Scientist: The target is the UPF0102 protein CUN50_04320 from Chloroflexota.

Target sequence: MPDKPNRRKQGAQGELRAEQALQRAGYRIVARNWRCSEGEIDLIAYHEGEYVFVEVRGCSVGVPAALESLSKRKIAHLQSVAQAYLHSLQQDDVPFRFDLVAIDYQSGAIEIVRDALAW

Starting minibinder: MSEEEKLKILYILLLLYHKVNDKMREIIRELRARGDEEALREALKISGRIKKAFQKIMAKVAGDDDDDALRLRKRAVLLGWEYAKRRRRQ

Backbone model:
């Protein structure tokens, strides 16, 4: 069941807070809301020699709910977007990963979950 | 293999994967600081190959049914996150 109330406002605020949390953790943000024909990715970062493609999910229960909400289709789209981004930079063979930033709507707690999305 | 056995193996693989990646990041940081560009280039390649090897093994353990495999992957990631969270508290 989707978590619906005022998602657009919460999403935009959540992405800014996710960006700040990533920066505090040593990530360098290189792109925001990057889009191609395959879809969109919330944040792209660089962290210690590796591109990191970040999905931001706000849910009422934090990390467990954020993980549960990710569909197979969404994960496949994120993988396609990541390849398109790296191709646009002519860096098709560099290391990269997918991280999840989970935001608890009620507490405001933010968690970074490394290598959460693609295997 | 049972789903519980698969989950246990995936969890162990994920924990090992994170530990190896942490060590590779330490090595890469040191090589970059010293300006050893040839060694740095090789370390980055090795890091990528290790990541792909772990992902391949985890995919085979998770199995062929896409929905079951995704559910198992999510459970393993959650267990790994809970373990890492406890370590940060110490």

Colleague: All structures and effects on binding here are computed, not measured.

Scientist: What does D67N+R88Q, in the binder's third helix, do?

Colleague: The pair is predicted to be tolerated, with no gain. N67 gives up aspartate's salt bridge to target K72, and Q88 loses a marginal contact with target E111. Binder K85 picks up a salt bridge to E111, which may compensate. The starting sequence remains the working design.

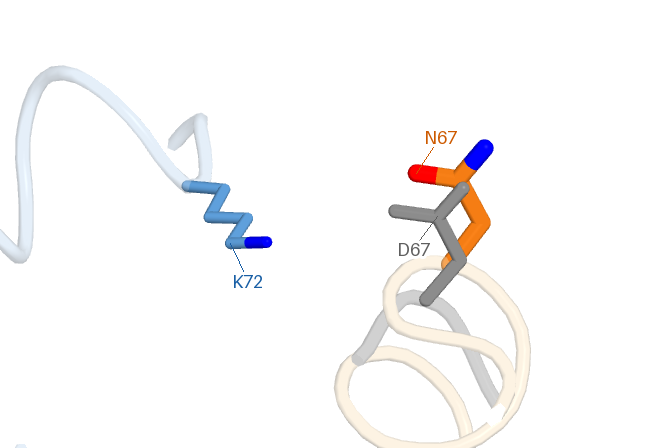
D67N beside target K72, with the old side chain gray, the new one orange and target residues blue. Only one of the repeated predictions is pictured each time, with dashes for its possible hydrogen bonds; a bond that most other predictions lack is treated as absent in the text.

Scientist: And K74R, in the same helix?

Colleague: It scores about level, so lysine stays. Lysine hydrogen-bonds to the backbone of target L67, E68 and L70. Arginine keeps the bonds to L67 and L70 and still lies against E68, suggesting that either long, positive donor can serve this stretch of backbone.

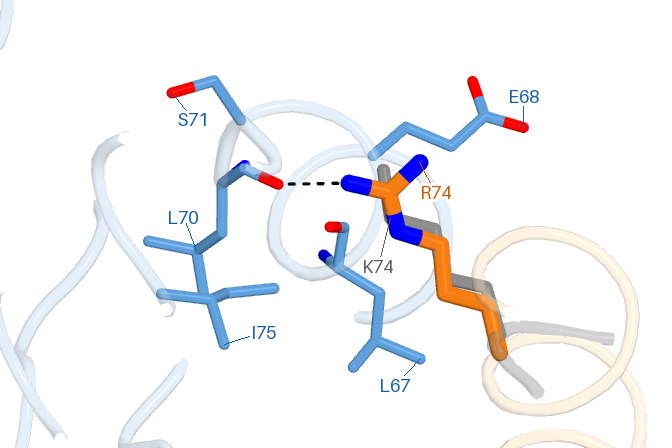
K74R with target L67, E68, L70, S71 and I75.

Scientist: What about W81H, further along helix 3?

Colleague: Predicted affinity rises. Tryptophan rests against target V63, E111 and V113. Histidine keeps both valine contacts and adds a hydrogen bond to E111, while binder K85 gains a salt bridge to that glutamate. A smaller, polar ring seems to suit a patch that mixes hydrophobic and charged groups. W81H enters the working design.

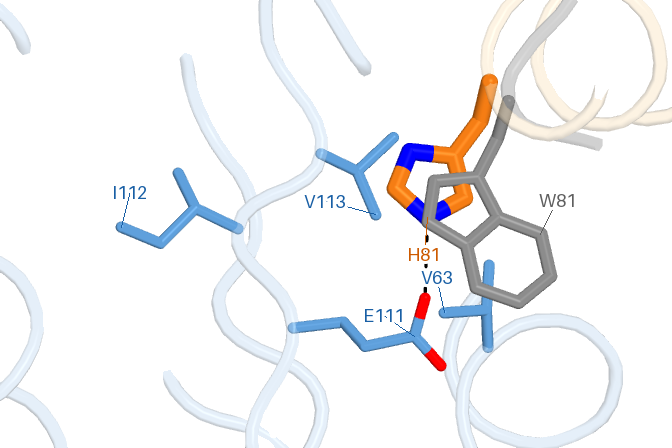
W81H with target V63, E111, I112 and V113.

Scientist: How does L78K, a turn earlier, fare?

Colleague: It is a poorer predicted binder and is dropped. Leucine covers target P64 and L67, whereas lysine reaches only P64, and binder K74 also stops resting against target L70. A charged side chain is probably a poor partner for this nonpolar surface.

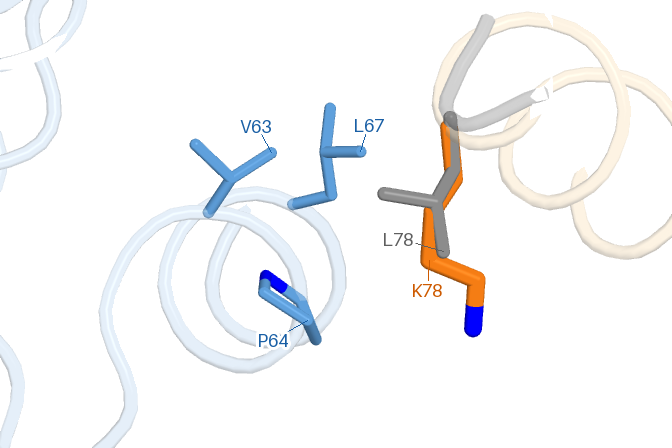
L78K with target V63, P64 and L67.

Scientist: What happens with K51F+L70I, in helices 2 and 3?

Colleague: That design scores below the working design. Phenylalanine has no lasting target contact, whereas K51 forms a salt bridge with target E50 and a hydrogen bond to the target's F96 backbone. Binder I70 keeps target K72 but loses I75 and W119. Either loss could be responsible, and neither mutation is kept.

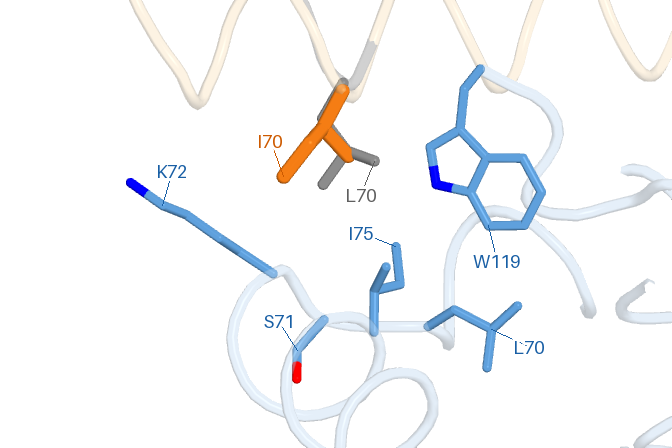
Binder L70I with target L70, S71, K72, I75 and W119.

Scientist: And R25Y+S47H, in helices 1 and 2?

Colleague: This pair is predicted to be advantageous and joins the working design. Y25 trades arginine's salt bridge with target E48 for hydrogen bonds to target E50 and R97, its ring lying against E48 and E50. H47 settles onto target P95, which serine only grazes. Salt bridges also appear from binder D22 to target R114 and from binder R29 to target E48. A neutral hydroxyl plausibly suits these mixed charges, though H47 may share the credit.

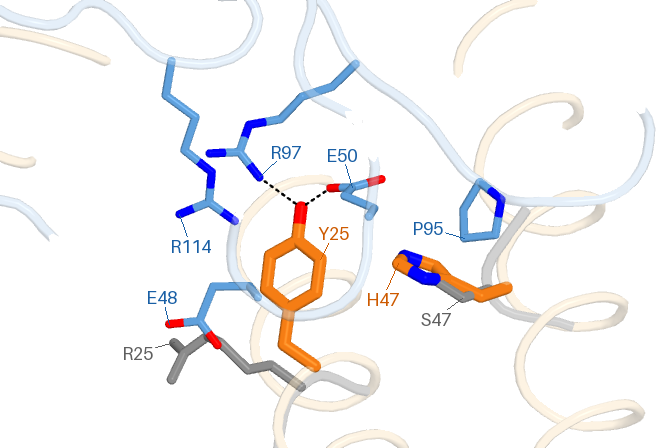
R25Y+S47H with target E48, E50, P95, R97 and R114.

Scientist: What does L14N+L70F, in helices 1 and 3, give?

Colleague: Predicted affinity falls, so both leucines stay. Binder F70 adds contacts with target L70 and S71, but N14 loses leucine's contact with target W119. The links from binder H18 to target D115 and from binder D22 to target R114 also break. These losses may outweigh the extra surface covered.

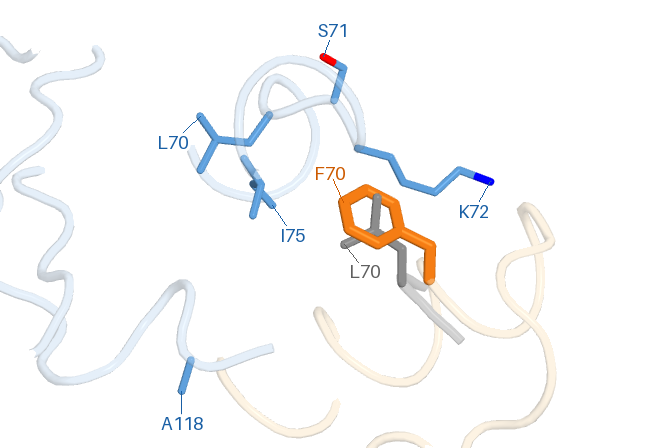
Binder L70F with target L70, S71, K72, I75 and A118.

Scientist: How about H18K+D67V, in those same helices?

Colleague: It is predicted to bind worse and is set aside. H18 sits against target R114 and D115 and hydrogen-bonds there, while lysine only skims them. V67 cannot form the salt bridge to target K72. Binder D22, Y25 and R29 lose polar links too, so the cost may be spread along helix 1.

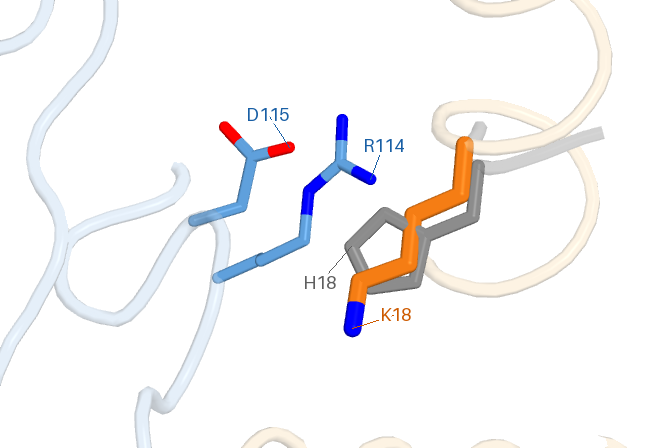
H18K with target R114 and D115.

Scientist: What if position 81 changes again, with H81I?

Colleague: That is predicted to be severely damaging. Isoleucine keeps contact with target V113 but loses V63 and the hydrogen bond to E111. Since tryptophan lacks that bond too, I infer that a flat ring spanning both valines may matter alongside polarity. H81 stays.

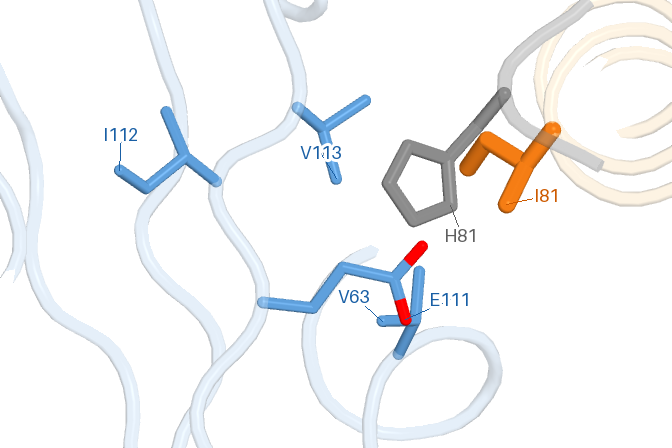
H81I with target V63, E111, I112 and V113.

Scientist: And K51I+L70P, in helices 2 and 3?

Colleague: It scores far below the working design and is discarded. The binder cannot be placed reliably, so there are no new contacts to interpret. Isoleucine cannot reproduce lysine's bonds to target E50 and F96, and proline may distort helix 3 where it meets target K72 and I75. Both explanations are inferences from chemistry.

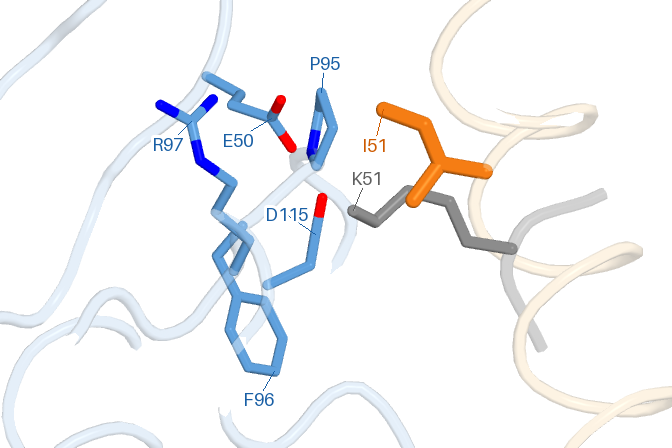
K51I with target E50, P95, F96, R97 and D115.

Scientist: What comes of Y25R+L44Q, in helices 1 and 2?

Colleague: The result is a poorer predicted binder, so neither is kept. Q44 touches target P95, as leucine does. R25 replaces tyrosine's hydrogen bonds with a salt bridge to target E50, but brings positive charge near target R97 and R114, and the salt bridges from binder D22 and R29 disappear. Repulsion is a plausible cause, although L44Q could contribute.

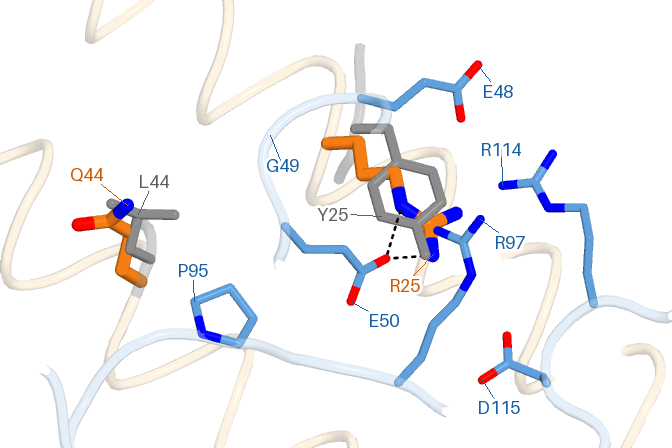
Y25R+L44Q with target E48, E50, P95, R97 and R114.

Scientist: How does L14A+A59M, also in helices 1 and 2, compare?

Colleague: It is predicted to be damaging and is not carried forward. A14 still touches target W119, and position 59 has no stable target contact before or after, so the direct contacts explain little. Elsewhere, binder H18 and D22 lose their bonds to target D115 and R114, while binder Y17 and K51 engage D115.

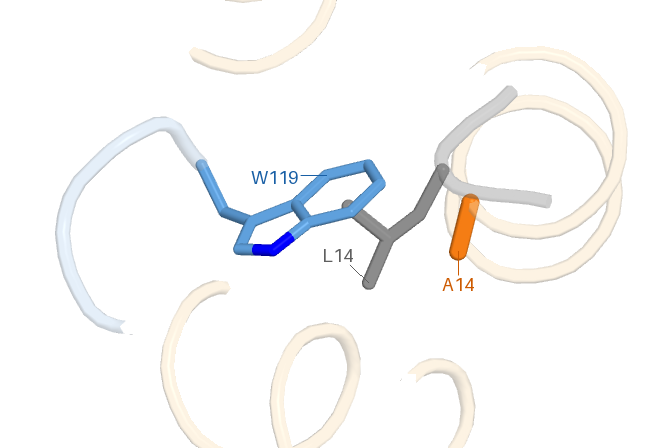
L14A with target W119.

Scientist: And L14R+L70D, in helices 1 and 3?

Colleague: Predicted affinity is essentially unchanged, and the working design stays as it is. R14 preserves the contact with target W119 and adds a hydrogen bond to the target's D115 backbone. Binder D70 keeps target K72 but loses I75, and binder K74 loses its bond to the target's E68 backbone. Gains and losses may cancel.

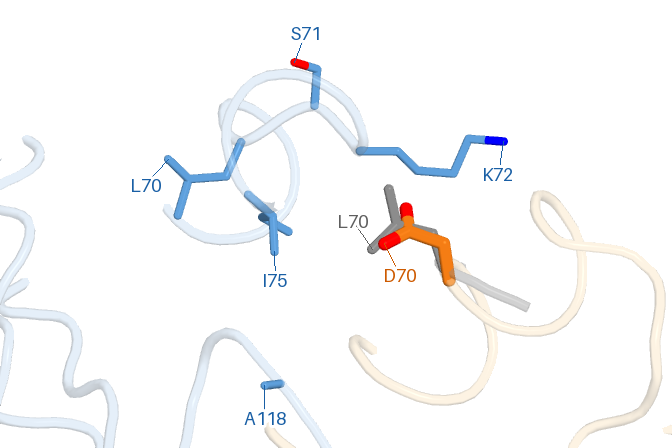
Binder L70D with target L70, S71, K72, I75 and A118.

Scientist: What does N21V do in helix 1?

Colleague: It scores below the working design, so N21 remains. Asparagine only brushes target R114 and D115, and valine has no persistent contact. The effect may be indirect, since hydrogen bonds from binder H18 to target D115 and from binder R32 to target Y46 vanish, as does binder K51's contact with target P95.

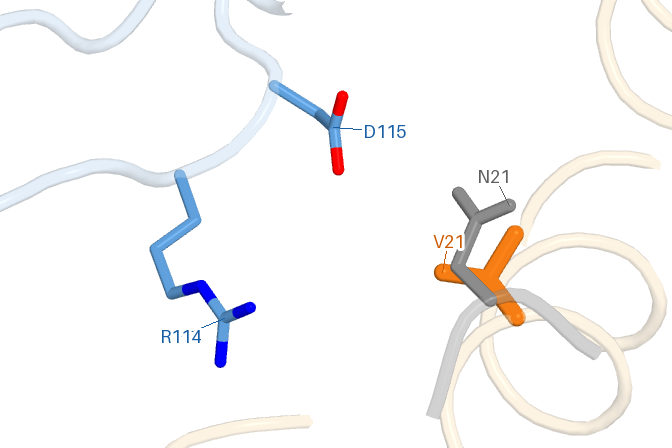
N21V with target R114 and D115.

Scientist: What about H18Y+R73K, in helices 1 and 3?

Colleague: It is predicted to bind better and becomes the working design. The contacts do not explain why. Y18 makes only glancing contact with target R114 and D115, losing histidine's hydrogen bonds, and K73 leans on target W119 as arginine does. Binder D22 also loses its salt bridge to R114. Neither mutation can be credited alone.

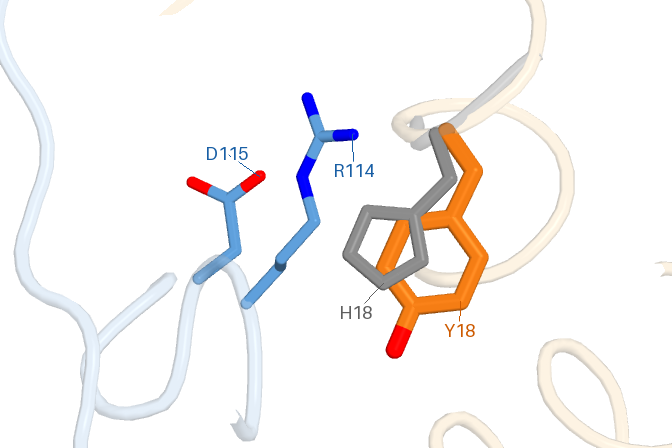
H18Y with target R114 and D115.

Scientist: And Y25F, in helix 1?

Colleague: Predicted affinity falls, so tyrosine stays. Phenylalanine lies along target E48, G49 and E50 but cannot hydrogen-bond to E50 or R97. Binder H47 and K51 also lose contact with target P95. Because only the hydroxyl is removed, its bonds probably account for part of tyrosine's value.

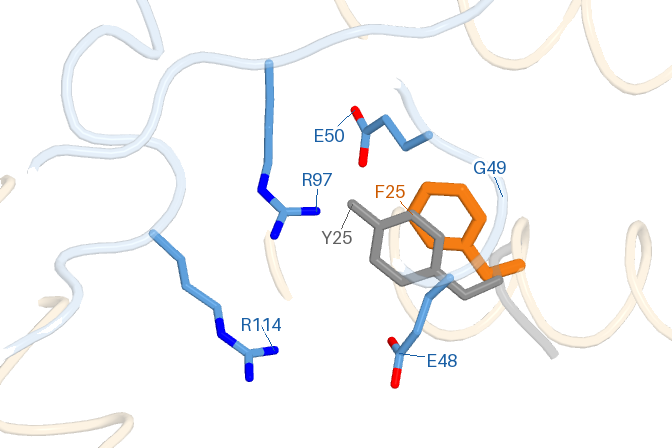
Y25F with target E48, G49, E50, R97 and R114.

Scientist: Which design is best overall?

Colleague: The one carrying H18Y+R25Y+S47H+R73K+W81H. It scores far above the start, and its interface is modelled with confidence.

Final sequence: MSEEEKLKILYILLLLYYKVNDKMYEIIRELRARGDEEALREALKIHGRIKKAFQKIMAKVAGDDDDDALRLKKRAVLLGHEYAKRRRRQ

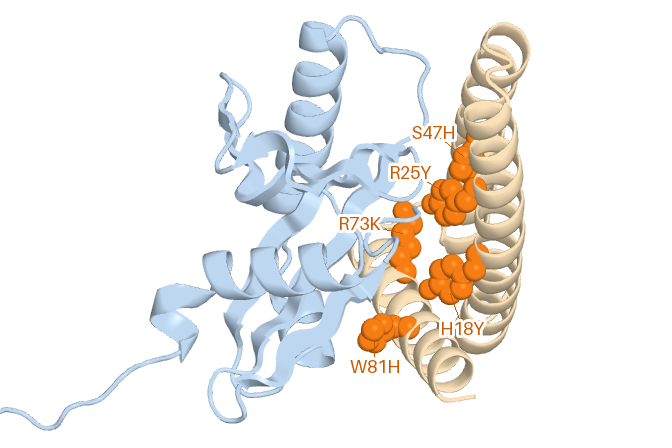
The whole final complex, with the target pale blue, the binder pale orange and side chains that differ from the start as orange spheres.

Scientist: So what does this target want from a binder?

Colleague: The predictions favor rings that can hydrogen-bond: tyrosine at binder position 25 for target E50 and R97, and histidine at 81 for target V63, V113 and E111. They also favor nonpolar leucine at 78 against target P64 and L67, and accept lysine or arginine at 74 for the backbone around target L67 to L70. Single mutations support each of these choices.

Paired mutations suggest, less firmly, keeping lysine at 51 for target E50 and the F96 backbone, with binder L44 and H47 against target P95. In the modelled complex, binder Q55, L70, K73 and V77 surround target W119, while binder R29 and K85 pair with target E48 and E111. Binder Y18 and K73 are favored together, for unclear reasons.

The predictions argue against isoleucine at 81, lysine at 78, valine at 21 and removing the hydroxyl at 25. With less certainty, they also disfavor positive charge at 25 near the target's arginines, short side chains at 14, hydrophobic replacements at 51 and proline at 70 within helix 3.